The site on this sialidase from a Chloroflexota bacterium poses a mixed chemical problem. Tryptophan, tyrosine and histidine rings lie among acidic and amide side chains, mostly on loops, so a binder must cover nonpolar surface while satisfying the polar groups from which it displaces water.

The target sequence, which may be one domain of the enzyme, is: MTAANRTTEERRVNWESLGGSLASTPAVVSWAGNEMQVFAIFADGQLWSRYWDGAAWHEWHPQGGELTGSPTACTWGADRIDVFARGVDGGLWHLWYEANGWQRWESLGQVASDPAASSWGRDRIDVFALGTDGDLLHAAWDGKSWSVA

The starting design, a helical minibinder of 68 residues, is: QAFEKDPNSPYSQIYKLYQDKGFAEAVKALEKAAKDKNDPELAKKVAKHYYGPGSKKKLAALLKALAQ

All structures described here, and all gains, losses and neutral effects, are computational estimates rather than measurements. Every mutation is in the binder, and each mutant is built on and compared with the best design so far.

For Phe23Met + Ala47His + Gly52Ala + Pro53Ser, the prediction is weaker binding than the starting design, which is retained. Binder Pro53, in the loop between helices 3 and 4, originally rests against target Trp31, Ala78, Ile81 and Tyr97, while binder Phe23 in helix 2 covers target Asp53 and His58. A small polar serine is plausibly a poor substitute for the proline ring on that largely nonpolar patch. However, the mutant cannot be placed reliably on the target, and the effects of its mutations cannot be separated.

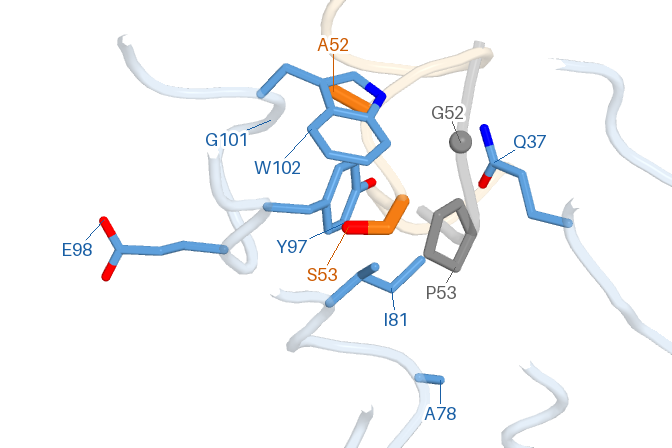
Binder Pro53Ser and Gly52Ala are laid onto the earlier design's pose near target Ala78, Ile81, Tyr97 and Trp102, with old side chains gray, new ones orange and target residues blue. Here and below, any dashes link polar atoms that lie close in one sampled model; some don't hold up in repeat predictions, and the text doesn't count them.

The modelled affinity of Ala24Tyr + Lys28Tyr + Tyr51Phe + Lys56Glu trails that of the starting design. Binder Lys28 originally forms a salt bridge with target Glu59, and binder Lys56 donates a hydrogen bond to the backbone of target Asp53. Tyrosine lacks the charge for the first interaction, and glutamate brings a like charge toward the aspartate. Either could contribute, but the new pose is too uncertain to tell, and the mutant is dropped.

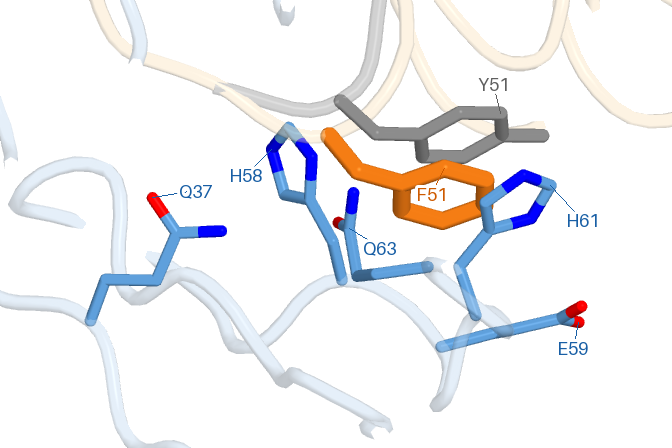
Binder Tyr51Phe is shown with target Gln37, His58, Glu59 and His61.

Tyr51Phe alone seems neutral for predicted binding. Like the tyrosine, the new phenylalanine in the binder loop lies against target His61 and hydrogen-bonds through its backbone to target Trp102. It adds a backbone bond to target Gln37, and binder Lys58 gains a bond to target Tyr97, without a net benefit. The hydroxyl thus appears dispensable, which points to the other mutations as the source of the preceding loss. The starting design stays in place.

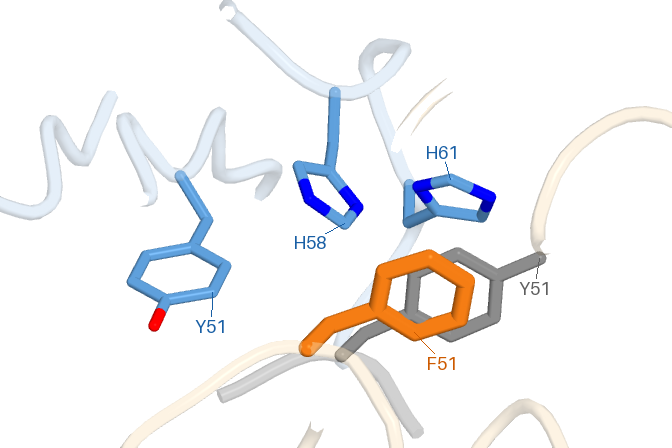
Binder Tyr51Phe appears beside the target's Tyr51, His58 and His61.

With Phe23Asn + Ala24Tyr + Val27Gln + Lys48Tyr, computed binding is weakened relative to the starting design, and nothing is kept. Binder residues 23, 24 and 27 originally form a nonpolar face of helix 2 against target His58, a role for which amides are probably ill suited. Binder Lys48 in helix 3 pairs its backbone with that of target Trp102. Tyrosine could in principle do the same, but no dependable pose shows whether it does.

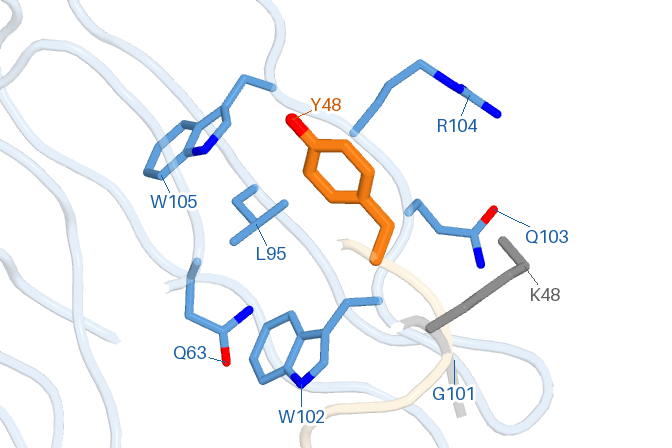
Binder Lys48Tyr is drawn near target Gly101, Trp102 and Gln103.

The predicted affinity conferred by Lys44Glu exceeds that of the starting design, making this mutant the best design so far. Neither side chain at this helix 3 position makes lasting contact with the target. Elsewhere, binder Lys58 gains a hydrogen bond to target Tyr97, while binder Lys48 loses its side-chain bond to the backbone of target Trp102. These shifts do not readily explain the gain, since the same Lys58 bond appears in the neutral Tyr51Phe mutant. Glutamate may instead relieve charge repulsion within a lysine-rich helix.

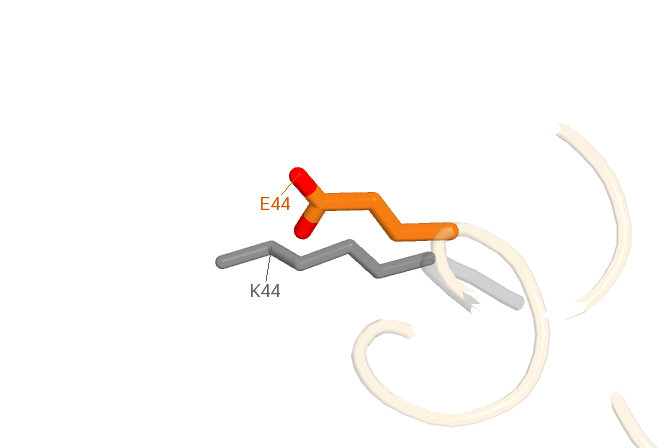
Binder Lys44Glu is shown with no target residue close enough to draw.

Val27Leu + Gly52Leu + Pro53Ile + Lys56Tyr seems to hurt modelled binding severely, so the Lys44Glu design stands. In that design, binder Pro53 occupies its nonpolar patch and makes a backbone hydrogen bond to target Tyr97, while binder Gly52 just grazes target Gln37, Tyr51 and Trp102. Glycine and proline have distinctive backbone preferences, so even hydrophobic replacements may reshape the loop. Without a credible pose, altered contacts from binder positions 27 and 56 remain equally possible causes.

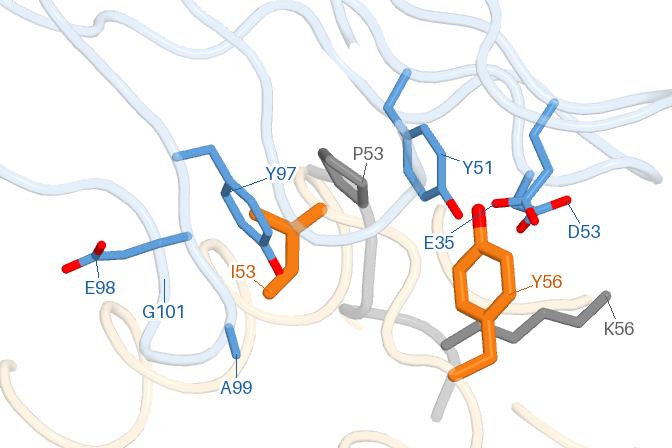
Binder Pro53Ile and Lys56Tyr are overlaid on the earlier design's pose, with target Glu35, Tyr51, Asp53 and Tyr97.

For Phe23Leu + Glu31Lys + Tyr50Phe, the prediction is much weaker binding than the best design so far, and the mutant is set aside. Of the original binder residues, only Phe23 makes substantial contact, with target Asp53 and His58. Binder Tyr50 merely brushes that histidine, and binder Glu31 has no stable partner on the target. The mutant has no well-defined binding mode, and these contacts do not account for so large a loss.

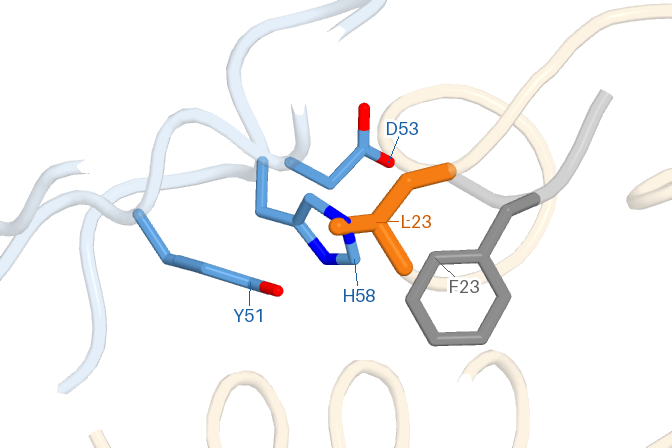
Binder Phe23Leu is superimposed on the earlier design's pose beside target Tyr51, Asp53 and His58.

The computed affinity of Phe23Met + Lys48Gln + Gly52Asp + Lys58Leu falls far below that of the Lys44Glu design, which is retained. Both replaced lysines address the same stretch of target. Binder Lys48 contacts target Gly101 and Trp102, and binder Lys58 in helix 4 hydrogen-bonds to target Tyr97 and the backbone of target Ala99. A leucine side chain cannot make such bonds, and aspartate at binder position 52 could bury a charge beside aromatic rings. Both are inferences, as the mutant's placement is unresolved.

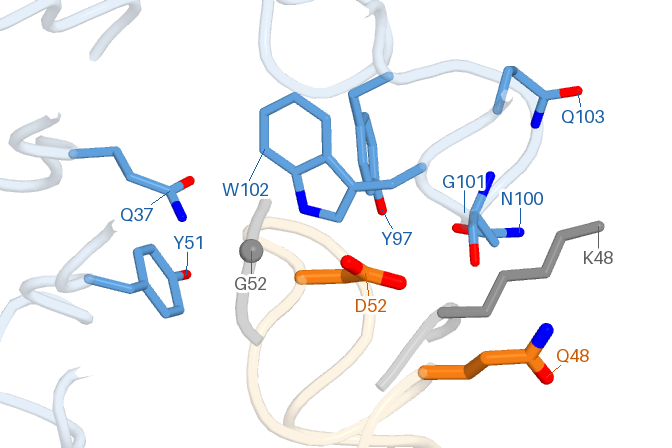
Binder Gly52Asp and Lys48Gln appear with target Gln37, Tyr97, Gly101 and Trp102.

Lys28Glu + Ala47Glu + Lys48Arg + Lys56Glu appears to reduce predicted binding sharply and is discarded. Glutamates replace the binder lysines that engage target Glu59 and Asp53, as well as binder Ala47, whose backbone hydrogen-bonds to target His61. No trustworthy pose emerges, but repulsion from the target's carboxylates is a reasonable explanation. Unlike Lys44Glu, these charge reversals fall on residues in direct contact with acidic partners.

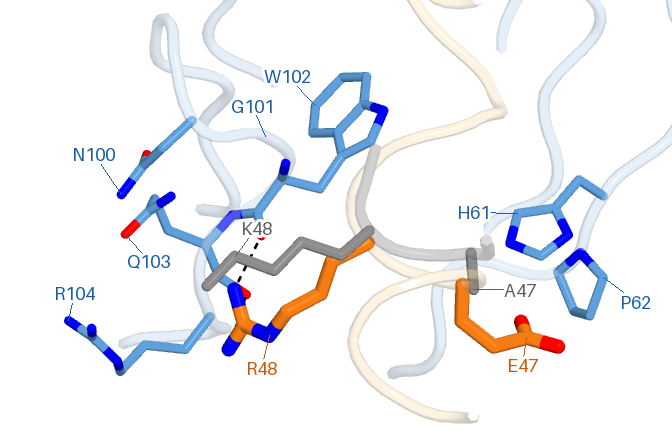
Binder Lys48Arg and Ala47Glu are shown near target His61, Gly101 and Trp102.

With Val27Asn + Lys48Phe + Tyr51Thr + Ser55Val, expected binding is weakened relative to the best design so far, which does not change. Threonine removes the binder ring that lies on target His61, a feature the neutral Tyr51Phe preserves. Asparagine puts a polar group where valine meets target His58, whereas binder Ser55 has only a marginal contact with target Tyr51 to lose. Poorer packing on the histidines may be responsible, although the new contacts cannot be established.

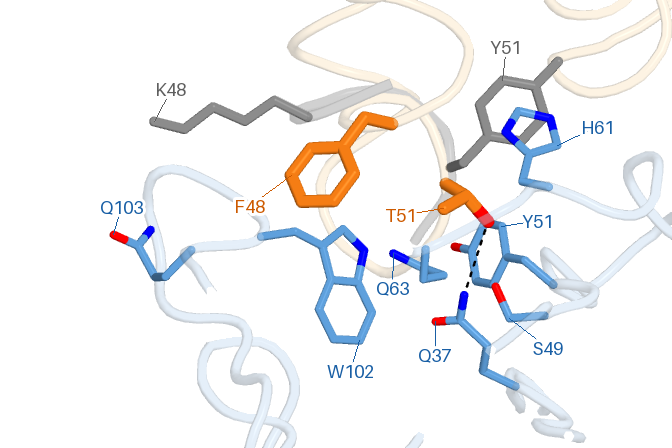
Binder Tyr51Thr and Lys48Phe are drawn with target Gln37, His61 and Trp102.

The modelled affinity of Ala47Thr + Gly52Tyr + Pro53Met trails that of the Lys44Glu design by a wide margin, and the mutant is not kept. A bulky ring replaces the binder's loop glycine, and a flexible chain replaces the rigid proline seated against target Trp31, Ala78, Ile81 and Tyr97. The pose is again uncertain. Small and large replacements of this pair have now both accompanied losses, suggesting that loop shape matters more than added hydrophobic surface.

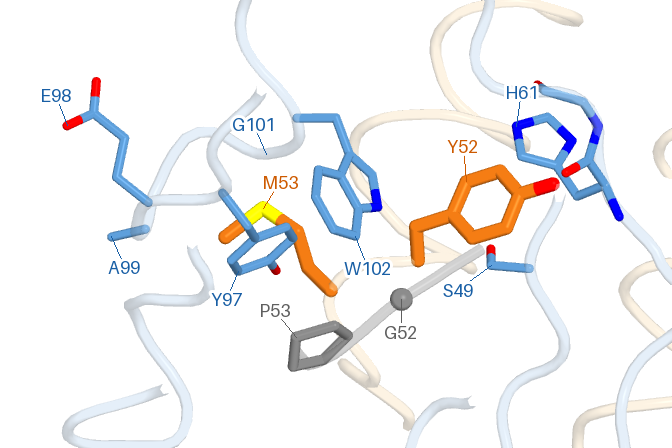
Binder Pro53Met and Gly52Tyr are laid onto the earlier design's pose near target His61, Tyr97 and Trp102.

Phe23Met + Ala24Lys + Ala47Leu + Gly54Glu seems to hurt computed binding greatly and is dropped. It enlarges small binder residues lying close to the target: Ala24 against target His58, Ala47 at target His61, and Gly54 at the edge of target Tyr97. Crowding or poorly accommodated charge could explain the loss, but there is no reliable complex in which to check either idea.

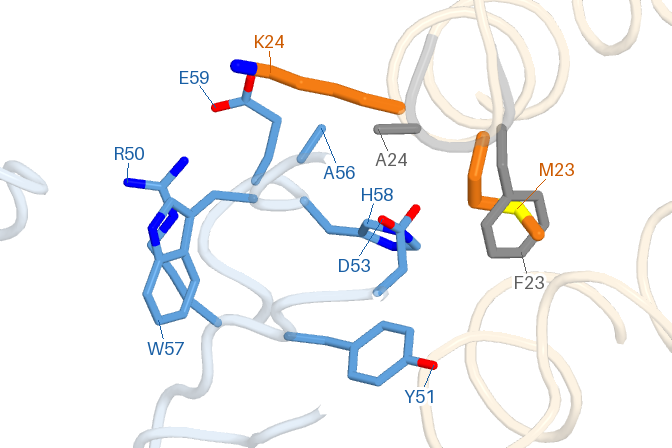
Binder Ala24Lys and Phe23Met appear beside target Asp53, His58 and Glu59.

For Phe23Leu + Glu31Lys + Ala47Pro, the prediction is improved binding relative to the Lys44Glu design, and all three mutations are carried forward. Binder Leu23 keeps the contact with target His58 but not that with target Asp53, and binder Lys31 forms a new salt bridge from helix 2 to target Glu59. Binder Pro47 presses against target His61, where alanine made a backbone hydrogen bond. Charge pairing and a compact ring against histidine both plausibly help. Because the first two mutations fare very poorly alongside Tyr50Phe, their value appears to depend on the accompanying changes.

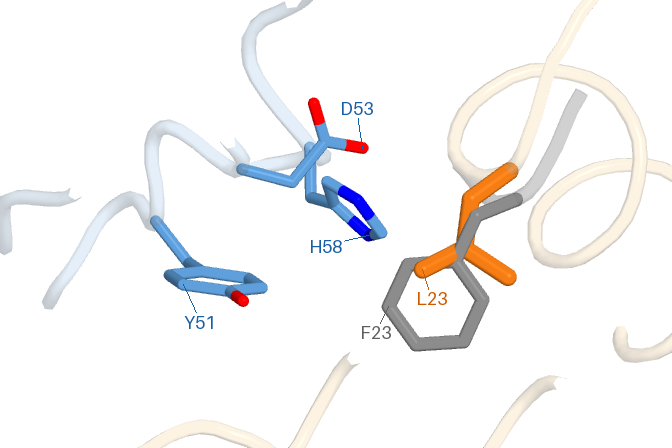
Binder Phe23Leu is shown with target Tyr51, Asp53 and His58.

The predicted affinity of Ala24Glu + Lys28Arg + Pro53Ala lies far below that of the new best design so far, which is retained. In that design, binder Pro53 touches target Asp79 as well as Trp31, Ala78, Ile81 and Tyr97. Alanine would cover less of this surface and loosen the loop. Arginine preserves the positive charge beside target Glu59, but binder Glu24 adds an acid near that same residue. The mutant yields no convincing pose that could distinguish these effects.

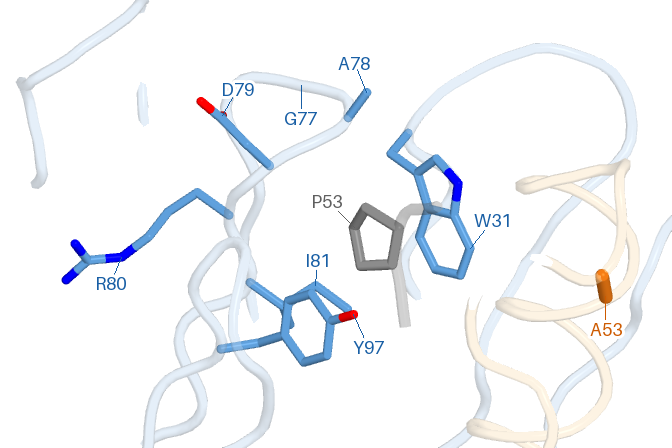
Binder Pro53Ala is overlaid on the earlier design's pose among target Trp31, Ala78, Asp79, Ile81 and Tyr97.

Lys45Leu + His49Ala + Tyr50Phe + Leu66Lys seems to help modelled binding, and this mutant becomes the best design so far. Binder positions 45 and 66 have no persistent target contact before or after. Binder Ala49 only skims target Asn100 and Gly101, much as the histidine did, and binder Phe50 now lightly touches target His58. The clearer changes are indirect: binder Lys48 and Lys58 settle against target Asn100, and the backbone of binder Tyr51 bonds to target Gln37. The set may let existing interface residues seat better, and it shows that Tyr50Phe is tolerated in this background.

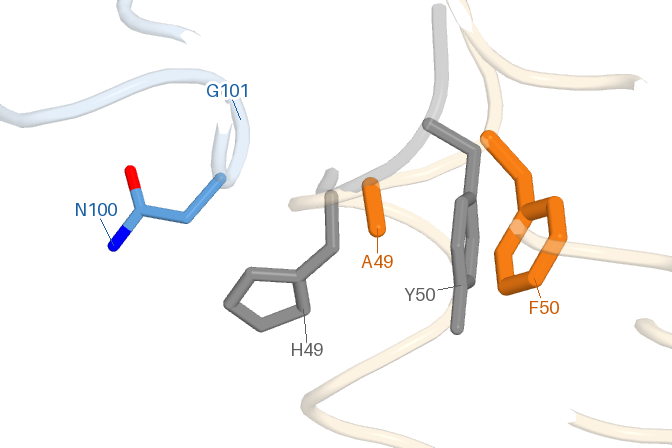
Binder His49Ala and Tyr50Phe are drawn with target Asn100 and Gly101.

With Val27Phe, computed binding is greatly weakened relative to the best design so far, so valine stays. Valine sits against target His58, whereas the larger phenylalanine hardly touches it. Binder Lys48 also loses its packing on target Asn100 and Gly101, and binder Pro53 loses its backbone bond to target Tyr97. New hydrogen bonds from binder Gly54 and Lys56, to target Tyr97 and Asp53 respectively, do not compensate. The ring probably fits poorly here and shifts the binder across the site.

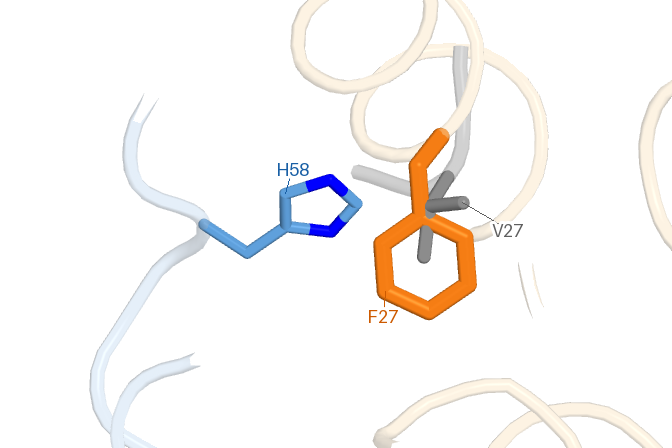
Binder Val27Phe appears beside target His58.

The expected affinity of Leu17Ile + Tyr18Phe + Ala33Leu + Ala43Leu exceeds that of the best design so far, and the set is adopted. These positions in helices 1, 2 and 3 make no sustained target contact in either design. The one interface gain is a restored hydrogen bond from binder Lys48 to the backbone of target Trp102. The more hydrophobic set may improve packing between the binder's helices, although the contacts do not establish this or single out any mutation.

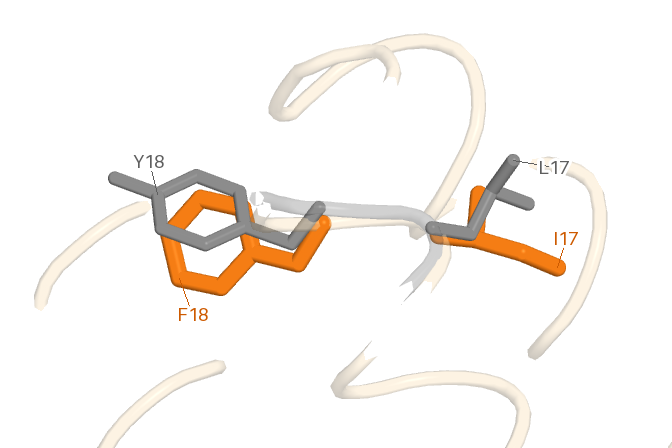
Binder Leu17Ile and Tyr18Phe are shown with no target residue near enough to include.

Lys58Phe seems to hurt predicted binding severely and is not adopted. The binder lysine hydrogen-bonds to target Tyr97 and the backbone of target Ala99 while lying along target Asn100. Phenylalanine has no side-chain donor, and this single change leaves the binder without a reliable pose. Together with the loss in the mutant containing Lys58Leu, this suggests that nonpolar bulk cannot replace a long, flexible hydrogen-bond donor here.

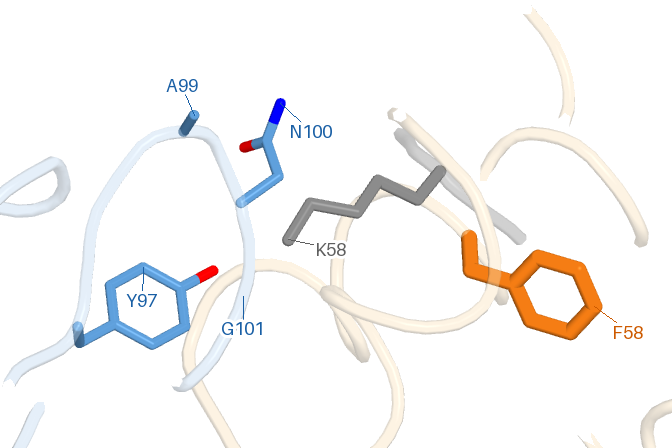
Binder Lys58Phe is drawn with target Tyr97, Ala99, Asn100 and Gly101.

The best design overall carries Leu17Ile + Tyr18Phe + Phe23Leu + Glu31Lys + Ala33Leu + Ala43Leu + Lys44Glu + Lys45Leu + Ala47Pro + His49Ala + Tyr50Phe + Leu66Lys. It is predicted to bind far better than the starting design, and its interface is modelled with confidence.

Its sequence is: QAFEKDPNSPYSQIYKIFQDKGLAEAVKALKKLAKDKNDPELLELVPKAFYGPGSKKKLAALLKAKAQ

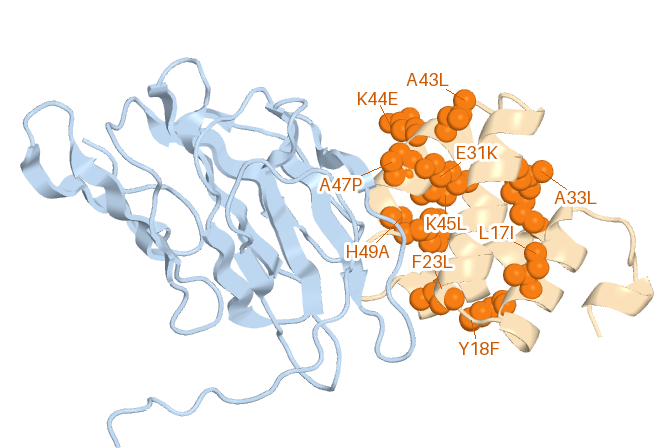
The whole final complex is shown with the target pale blue, the binder pale orange and the side chains that differ from the start as orange spheres.

The predictions favor a binder that meets the target's rings with well-fitted nonpolar groups and the target stretch from Tyr97 to Trp102 with hydrogen bonds. Single mutations give the firmest guidance: lysine is preferred to phenylalanine at binder position 58, valine is preferred to phenylalanine at 27, and either tyrosine or phenylalanine serves at 51 against target His61. Combined mutations support, less directly, keeping binder Gly52 and Pro53 to present the proline to target Trp31, Ala78, Ile81 and Tyr97, and binder Lys48 to run along target Asn100 to Trp102. They also favor compact nonpolar residues at the target's histidines, with binder Leu23 and Ala24 on target His58 and binder Pro47 at target His61.

The predictions disfavor mutants that replace the glycine-proline pair, remove the hydrogen-bonding lysines, or put acidic side chains near target Asp53 and Glu59, although no salt bridge to Glu59 persists in the final model. Most retained mutations make little or no direct contact, so the favored approach is to preserve the central contacts while adjusting charge and packing in the helices that support them.